User: Stage V sporulation protein G from Fibrobacter offers a site where exposed hydrophobic side chains lie among glycine-rich loops carrying both acids and bases. How can an antibody Fv cover the greasy parts while satisfying the polar ones?

Target: MNYMTMKKAELVAKINELESSINNGNKAAAFDCLSVTNVQVFPFKEGPSIGHMKGLAVVVLNDQMMIRGLRIMDGENGLYVGYPNDPFYKGEDFRCICNPITRLLREHIETCVLEKYQAAIAA

Starting Fv: VH: QVQLVQSGAEVKKPGASVKVSCKASGYTFTKYVVEWVRQAPRQGLEWMGEIYSVEDFPRLNQKFKDRVTMTRDTSTSTVYMELSSLRSEDTAVYYCARASLMEPDLYWGQGTLVTVSS VL: DIVMTQTPLSLSVTPGQPASISCRSSQSLRGSKGKNYLYWYLHKPGQPPQLLIYEASKRFSGVPDRFSGSGSGTDFTLKISRVEAEDVGVYYCMQGGSEQKTFGGGTKVEIK

Folding the sequences together gives this model.
């Protein structure tokens, strides 16, 4: 849930819910917004059969969940992030084993990963 | 130098499976990708998929993803490709190639002929 | 999947004469910094595929300078300035601009 899109009454109700959870020692209510808290990138060098994949990345969400196997890829409109394929999915289309399902989270992860990537190749 | 040695030729019946190995020997680099390509007599070159040394899951040609598995054994520097539910059109020479992620190095295995006949 | 279309399907070339092979992709293979993820291979029977050109125009190590690649976006060309007997085989373009690598249909080059 993105707090920036909530109406005032919804925000007040959410604040009260979170405060109650904290008072009861329950940290689980703090899962209202996912954010990237750590990024590690593994840039590749130029090579004869690598193609458009420029590196791999790992992200950590809320210091609690790690996603490995993110791909940094080069397209005509810039670098973008691909998500790990589900190796057990047998359908005719592509399916990731995990991926963001909201635009805002996808954009947030991509920004964090690509900023780290650019810094790594500049060094 | 790196040398890639693939397992020997196989003759299979339709519906069976084949597992082809590709072993690297000599000085080997640790950050690599292994590509699998096949050459059927009438269909040209076809990409089967690839596996990167730095991740656990291969990228597979969608055409084969319900029939192909790729795995690696880092202790023996060996990558495997297994193709199941074989059909006569899977008769081909299967090649592995190993490319460095850090240097412009590319090495090929000698090829493995797989023949599927009734 | 990106479809790769090669022309011609075959060439008969007099030794010492030039040859030109065209490859067209259904989608752009260009990256953000002008790289083109297009590769040229030569396949001779009984041998592994031989990489000639990577990233559209870069000659792989050990490949003679009579081979050159050019093109951008969706249209690419492999040129052989003077065809020699050892150049006989089937030439393939391959795209690495998507997660699904694909080959063209091939161009057979023969000596007259």
């Amino acid at each position: 849930m993105n707090y920036m899109t909530m109406k005032k009454a919804e925000l007040v109700a959410k604040i009260n819910e979170l405060e109650s959870s904290i008072n009861n020692g329950n940290k689980a209510a703090a899962f209202d917004c996912l954010s990237v808290t750590n990024v590690q990138v593994f840039p590749f060098k130029e090579g004869p059969s690598i193609g458009h994949m420029k590196g791999l990345a790992v992200v950590v969400l809320n210091d609690q969940m790690m996603i490995r196997g993110l791909r940094i890829m080069d397209g005509e409109n810039g670098l973008y992030v691909g998500y790990p394929n589900d190796p057990f999915y047998k359908g005719e289309d592509f399916r990731c084993i995990c991926n963001p399902i909201t635009r805002l989270l996808r954009e947030h992860i991509e920004t964090c990963v690509l900023e780290k990537y650019q810094a790594a190749i500049a060094a | 130098q790196v040398q890639l040695v693939q397992s020997g030729a196989e003759v299979k019946k339709p519906g069976a499976s084949v597992k082809v190995s590709c072993k690297a020997s000599g000085y080997t680099f640790t950050k690599y990708v292994v590509e699998w390509v096949r050459q059927a007599p009438r269909q040209g070159l076809e990409w089967m998929g690839e596996i990167y040394s730095v991740e656990d899951f291969p990228r597979l040609n969608q055409k084969f993803k319900d029939r192909v598995t790729m795995t690696r054994d880092t202790s023996t520097s060996t990558v495997y490709m297994e193709l199941s539910s074989l059909r006569s059109e899977d008769t081909a020479v299967y090649y592995c190639a190993r490319a460095s992620l850090m240097e412009p190095d590319l090495y090929w295995g000698q090829g493995t002929l797989v023949t599927v006949s009734s | 999947d990106i479809v790769m279309t090669q022309t011609p399907l075959s060439l008969s070339v007099t030794p010492g004469q030039p040859a030109s092979i065209s490859c067209r992709s259904s989608q752009s293979l260009r990256g953000s910094k002008g790289k083109n993820y297009l590769y040229w291979y030569l396949h001779k029977p009984g041998q592994p595929p031989q990489l000639l050109i990577y990233e559209a125009s870069k000659r792989f190590s050990g490949v003679p300078d009579r081979f050159s690649g050019s093109g951008s976006g969706t249209d690419f060309t492999l040129k052989i300035s003077r065809v020699e007997a050892e150049d006989v085989g089937v030439y393939y373009c391959m795209q690495g601009g998507s997660e699904q690598k694909t080959f063209g249909g091939g161009t057979k080059v023969e000596i007259k």

Expert: Each structure and binding verdict here is a prediction from a modelled interface, not a measurement. H: and L: mark the binder's heavy and light chains, and unprefixed residues are the target's. Numbering is sequential along each chain. The baseline is the best design so far.

User: Would H:V54Q/H:D105F disrupt binding?

Expert: Yes, predicted binding is far worse. H:V54 in CDR-H2 rests against L56, and H:D105 in CDR-H3 grazes P48. The variant cannot be placed reliably, so neither mutation can be singled out.

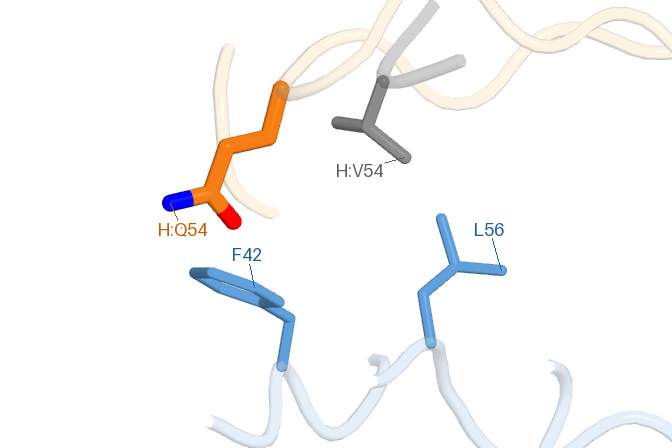
H:V54Q near F42 and L56, with the old side chain gray, the new one orange and target residues blue. Throughout, dashed lines are the polar contacts of just the one model drawn; the discussion ignores those that don't recur across predictions.

User: Does H:E35D/H:S100Y/L:S32P bind more tightly than the baseline?

Expert: No; predicted binding is much weaker, with no dependable binding mode. L:S32 in CDR-L1 hydrogen-bonds to D74 and G75, while the heavy positions only brush S49 and I50. Proline lacks both a hydroxyl and a backbone NH, which may contribute.

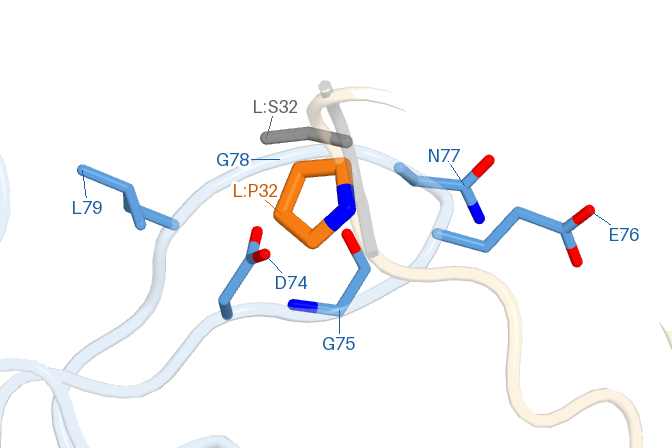
L:S32P laid onto the baseline pose, near D74, G75 and G78.

User: True or false: H:E55I/L:Y39L binds less tightly than the baseline.

Expert: False; predicted binding is roughly equal, and the baseline stays. H:I55 settles against L56 and G69, but L:L39 gives up tyrosine's hydrogen bond to the G51 backbone and most contact with P48. Gain and loss may cancel.

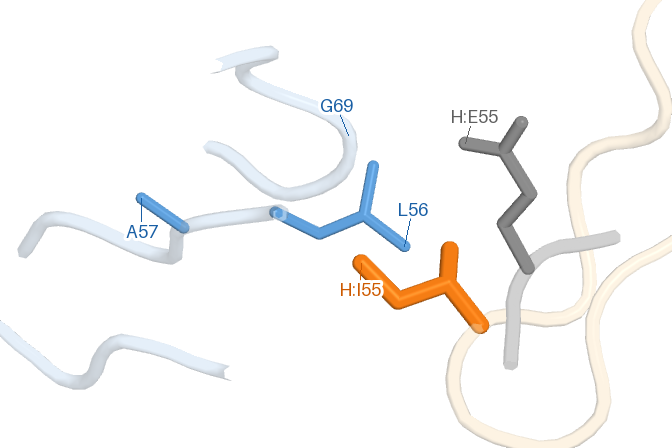
H:E55I near L56 and G69.

User: Does H:V33S/H:D105I/L:E99K improve complementarity?

Expert: No, modelled binding worsens greatly. The original residues touch the target lightly at most, and the variant's placement is uncertain. L:E99 lies near R71, so lysine might be repelled there.

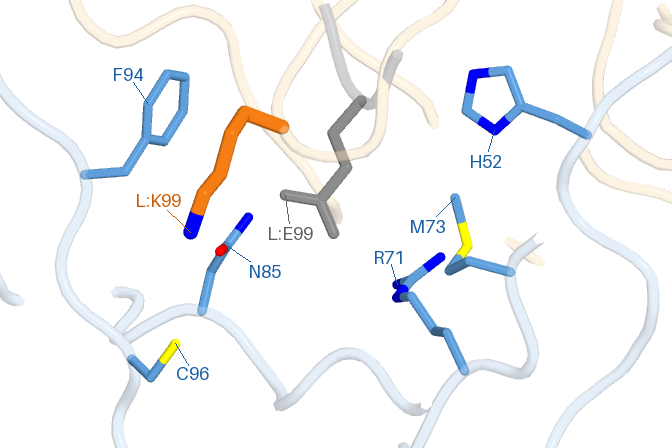
L:E99K near H52, R71 and M73.

User: Report the expected outcome of H:L101V/L:S32R.

Expert: Likely impaired relative to the baseline. L:R32 forms a salt bridge with D74, but H:V101 in CDR-H3 loses leucine's contacts with F44 and I50 and its backbone hydrogen bond to K45. The new charge pair apparently cannot compensate.

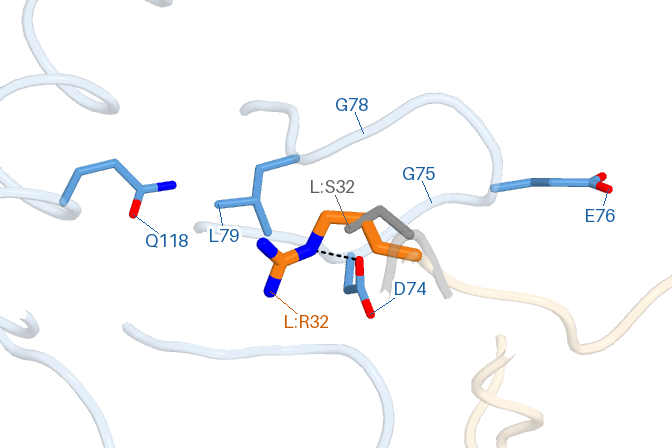
L:S32R near D74, G78 and L79.

User: Would H:V54I/H:E103W disrupt binding?

Expert: Yes, predicted binding weakens. H:I54 reaches F42 as well as L56, while H:W103, like the glutamate, finds no lasting partner. Elsewhere, H:K65 releases K90 and G91, and H:R59 no longer leans on R71, possibly outweighing the added contact.

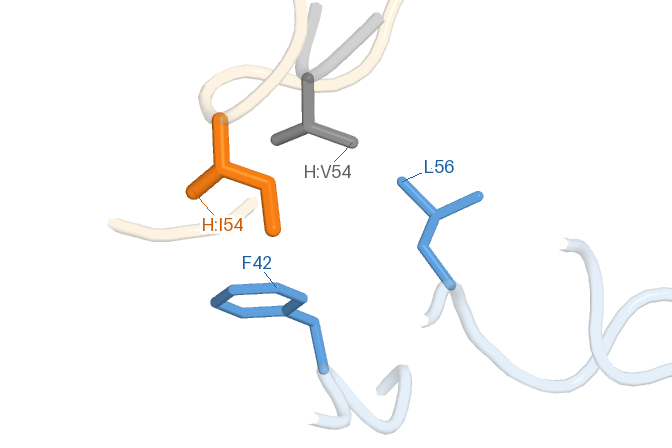
H:V54I near F42 and L56.

User: Does H:A99G/L:E99D/L:Q100N bind more tightly than the baseline?

Expert: No; computed binding is far weaker. In CDR-L3, L:D99 pairs with R71, but the shorter L:N100 loses F94. H:G99 drops a faint contact with S49. The whole Fv shifts, separating H:Y52 from M53 and H:V54 from L56, so lost hydrophobic contact is a plausible cause.

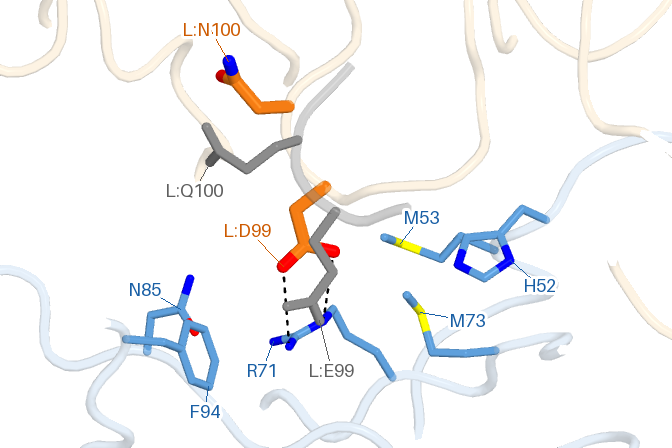
L:E99D/L:Q100N near R71, M73 and F94.

User: True or false: L:S32Y/L:Y37K/L:G97D binds less tightly.

Expert: True, much less tightly by prediction, with no trustworthy pose. In the baseline, L:Y37 lies against G51 and H52 and hydrogen-bonds to K54 and D74. L:S32 also bonds to D74, and the L:G97 backbone to H52. Changing them together probably dismantles this network.

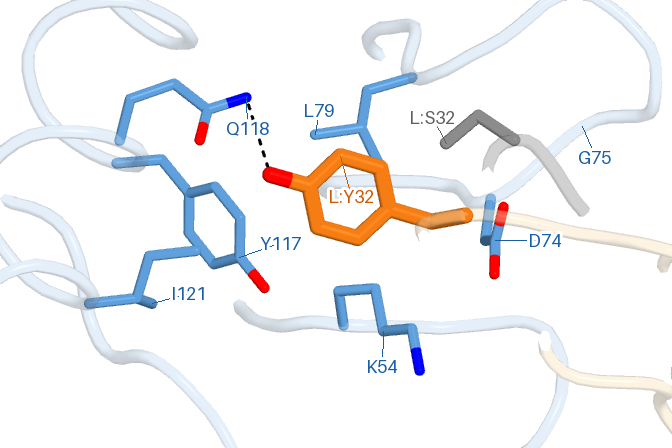
L:S32Y near K54, D74 and G75.

User: Does H:F29S/H:Y52F/H:L101V improve complementarity?

Expert: Yes, predicted binding improves, and all three mutations enter the baseline. H:F52 holds F44 and M53 without the hydroxyl, and H:29 has no steady contact either way. H:V101 keeps F44, I50 and the K45 backbone bond, and adds F42. Valine lost that grip alongside L:S32R, so its fit seems to depend on context.

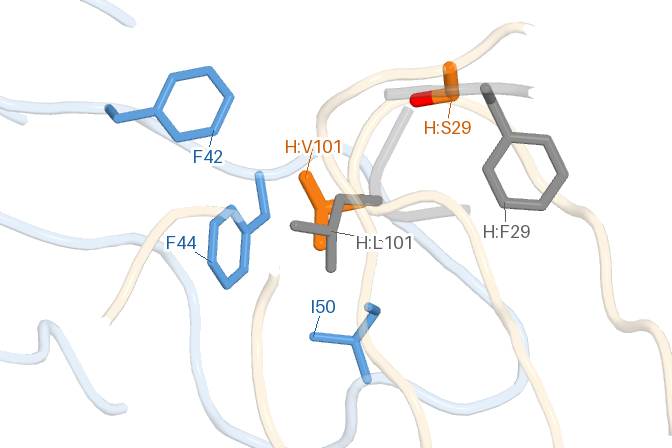
H:L101V/H:F29S, with F42, F44 and I50.

User: Report the expected outcome of H:V101M/L:Y37K/L:E55N.

Expert: Likely severely impaired. H:M101 retains F44 and K45 but loses F42 and I50. L:K37 forfeits the hydrogen bonds to K54 and D74 and brings positive charge beside K54. L:N55 replaces repulsion from E46 with a hydrogen bond, apparently too little in return.

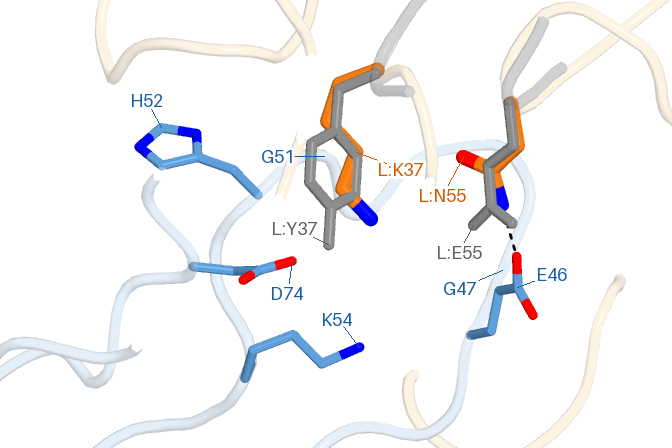
L:Y37K/L:E55N near E46, K54 and D74.

User: Would H:K31V/H:A99G/H:V101L disrupt binding?

Expert: No, modelled binding looks undisturbed, and the baseline stays. H:V31 meets F42 as lysine does, and H:G99 still skims S49. H:L101 loses F42 but keeps F44, I50 and K45, suggesting that either leucine or valine can serve.

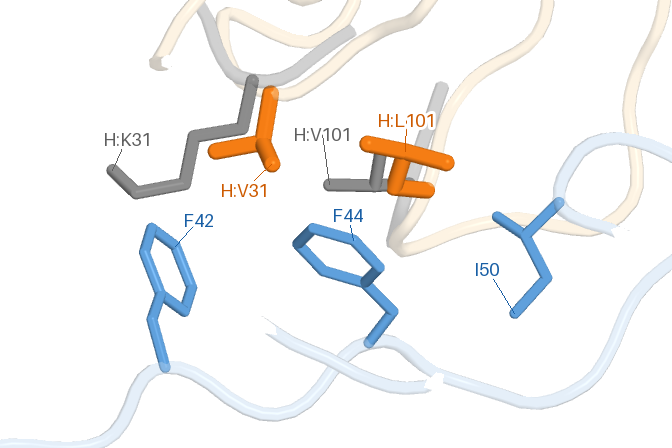
H:V101L/H:K31V near F42, F44 and I50.

User: Does L:Y37K/L:K58A/L:F60R bind more tightly than the baseline?

Expert: No; predicted binding is far weaker. The mutations remove the tyrosine that bonds to K54 and D74 and, in CDR-L2, the lysine paired with E46 and the ring against P48. No reliable arrangement emerges to show which loss matters most.

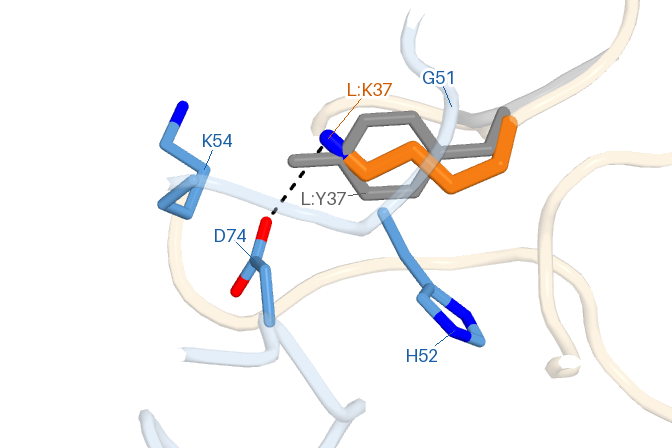
L:Y37K near G51, H52, K54 and D74.

User: True or false: L:G31Y/L:E99H/L:K101F binds less tightly.

Expert: True, it is predicted to bind less tightly. L:Y31 gains contact with D74 and G75. However, L:H99 loses the R71 salt bridge and M73 contact that glutamate makes in this baseline, and L:F101 loses lysine's hydrogen bond to the S49 backbone. Added bulk seems a poor trade for those polar pairings.

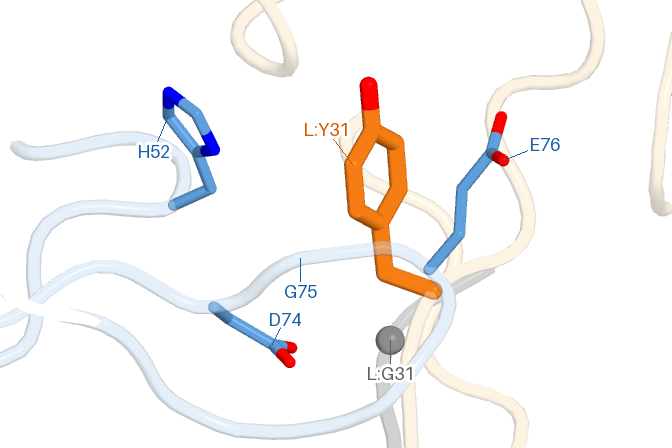
L:G31Y near D74, G75 and E76.

User: Does L:S32T/L:G97A improve complementarity?

Expert: Yes, computed binding improves, and both mutations are carried forward. L:T32 preserves serine's hydrogen bonds to D74 and now also presses against it, plausibly through the extra methyl. L:A97 keeps the backbone bond to H52, and L:R30 gains contact with E76. Neither mutation is tested alone.

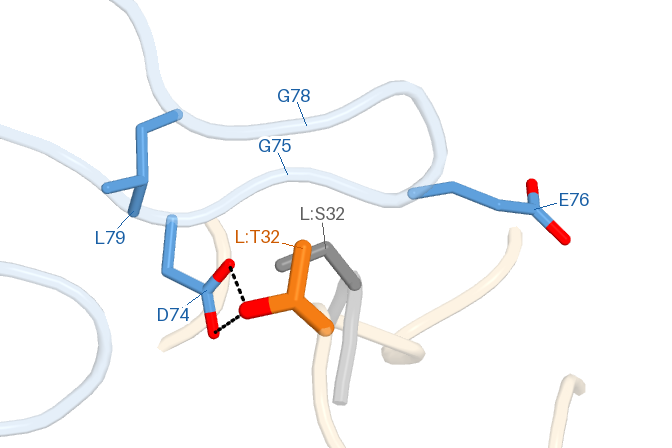
L:S32T near D74, G75 and G78.

User: Report the expected outcome of H:P58I/H:A99G/L:A97G.

Expert: Likely improved, making this the new baseline. Direct contacts explain little: H:I58 loses proline's glancing contact with R71 and N85, H:G99 still brushes S49, and the restored L:G97 still bonds to H52. CDR-H2 may resettle, since H:V54 gains F44, while H:E55 gains F42 and switches its salt bridge from R71 to R68.

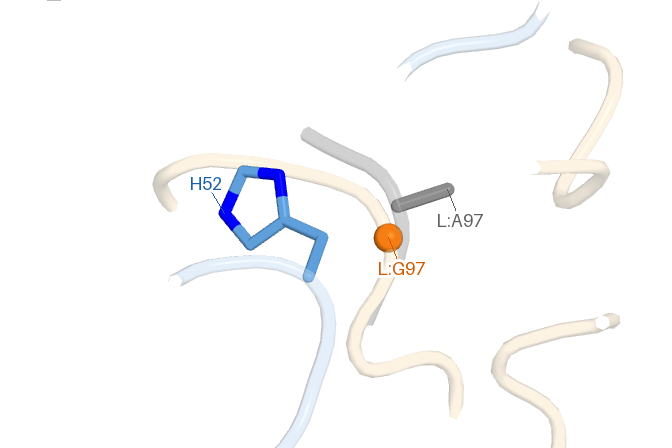
L:A97G beside H52.

User: Which design is best overall, and what does this target want?

Expert: The best carries H:F29S/H:Y52F/H:P58I/H:A99G/H:L101V/L:S32T. Its interface is confidently modelled, and it is predicted to bind far better than the start.

Final Fv: VH: QVQLVQSGAEVKKPGASVKVSCKASGYTSTKYVVEWVRQAPRQGLEWMGEIFSVEDFIRLNQKFKDRVTMTRDTSTSTVYMELSSLRSEDTAVYYCARGSVMEPDLYWGQGTLVTVSS VL: DIVMTQTPLSLSVTPGQPASISCRSSQSLRGTKGKNYLYWYLHKPGQPPQLLIYEASKRFSGVPDRFSGSGSGTDFTLKISRVEAEDVGVYYCMQGGSEQKTFGGGTKVEIK

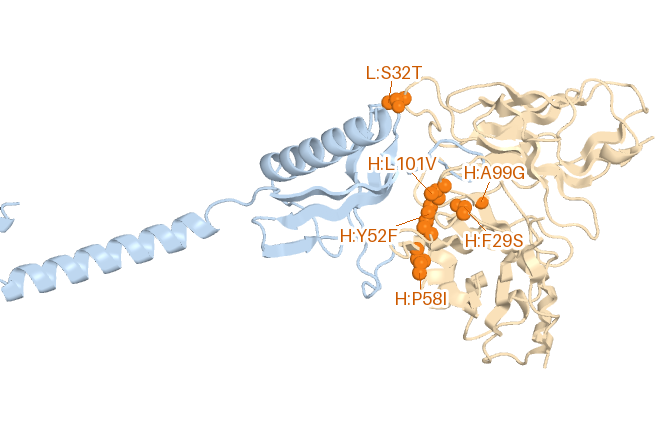
The final complex, with the target pale blue, the binder pale orange and side chains that differ from the start as orange spheres.

The predictions favor hydrophobic heavy-chain residues over F42, F44, I50, M53 and L56: aromatic rings at H:52 and H:57, valine at H:54, and valine or leucine at H:101, with its backbone bonded to K45.

On the light chain, they favor a small hydroxyl side chain at L:32 and tyrosine at L:37 for D74, aromatics at L:54 and L:60 around P48, and a small residue at L:97, where the backbone meets H52. Opposite charges complete the interface: L:K35 and L:K58 with E46, L:R30 with E76, L:E99 with R71, and H:E55 with R68.

Because the mutations come in groups, the warnings are inferences. The predictions argue against lysine at L:37, proline or bulky residues at L:32, replacing glutamate at L:99, and gaining a salt bridge at the cost of established hydrophobic contacts.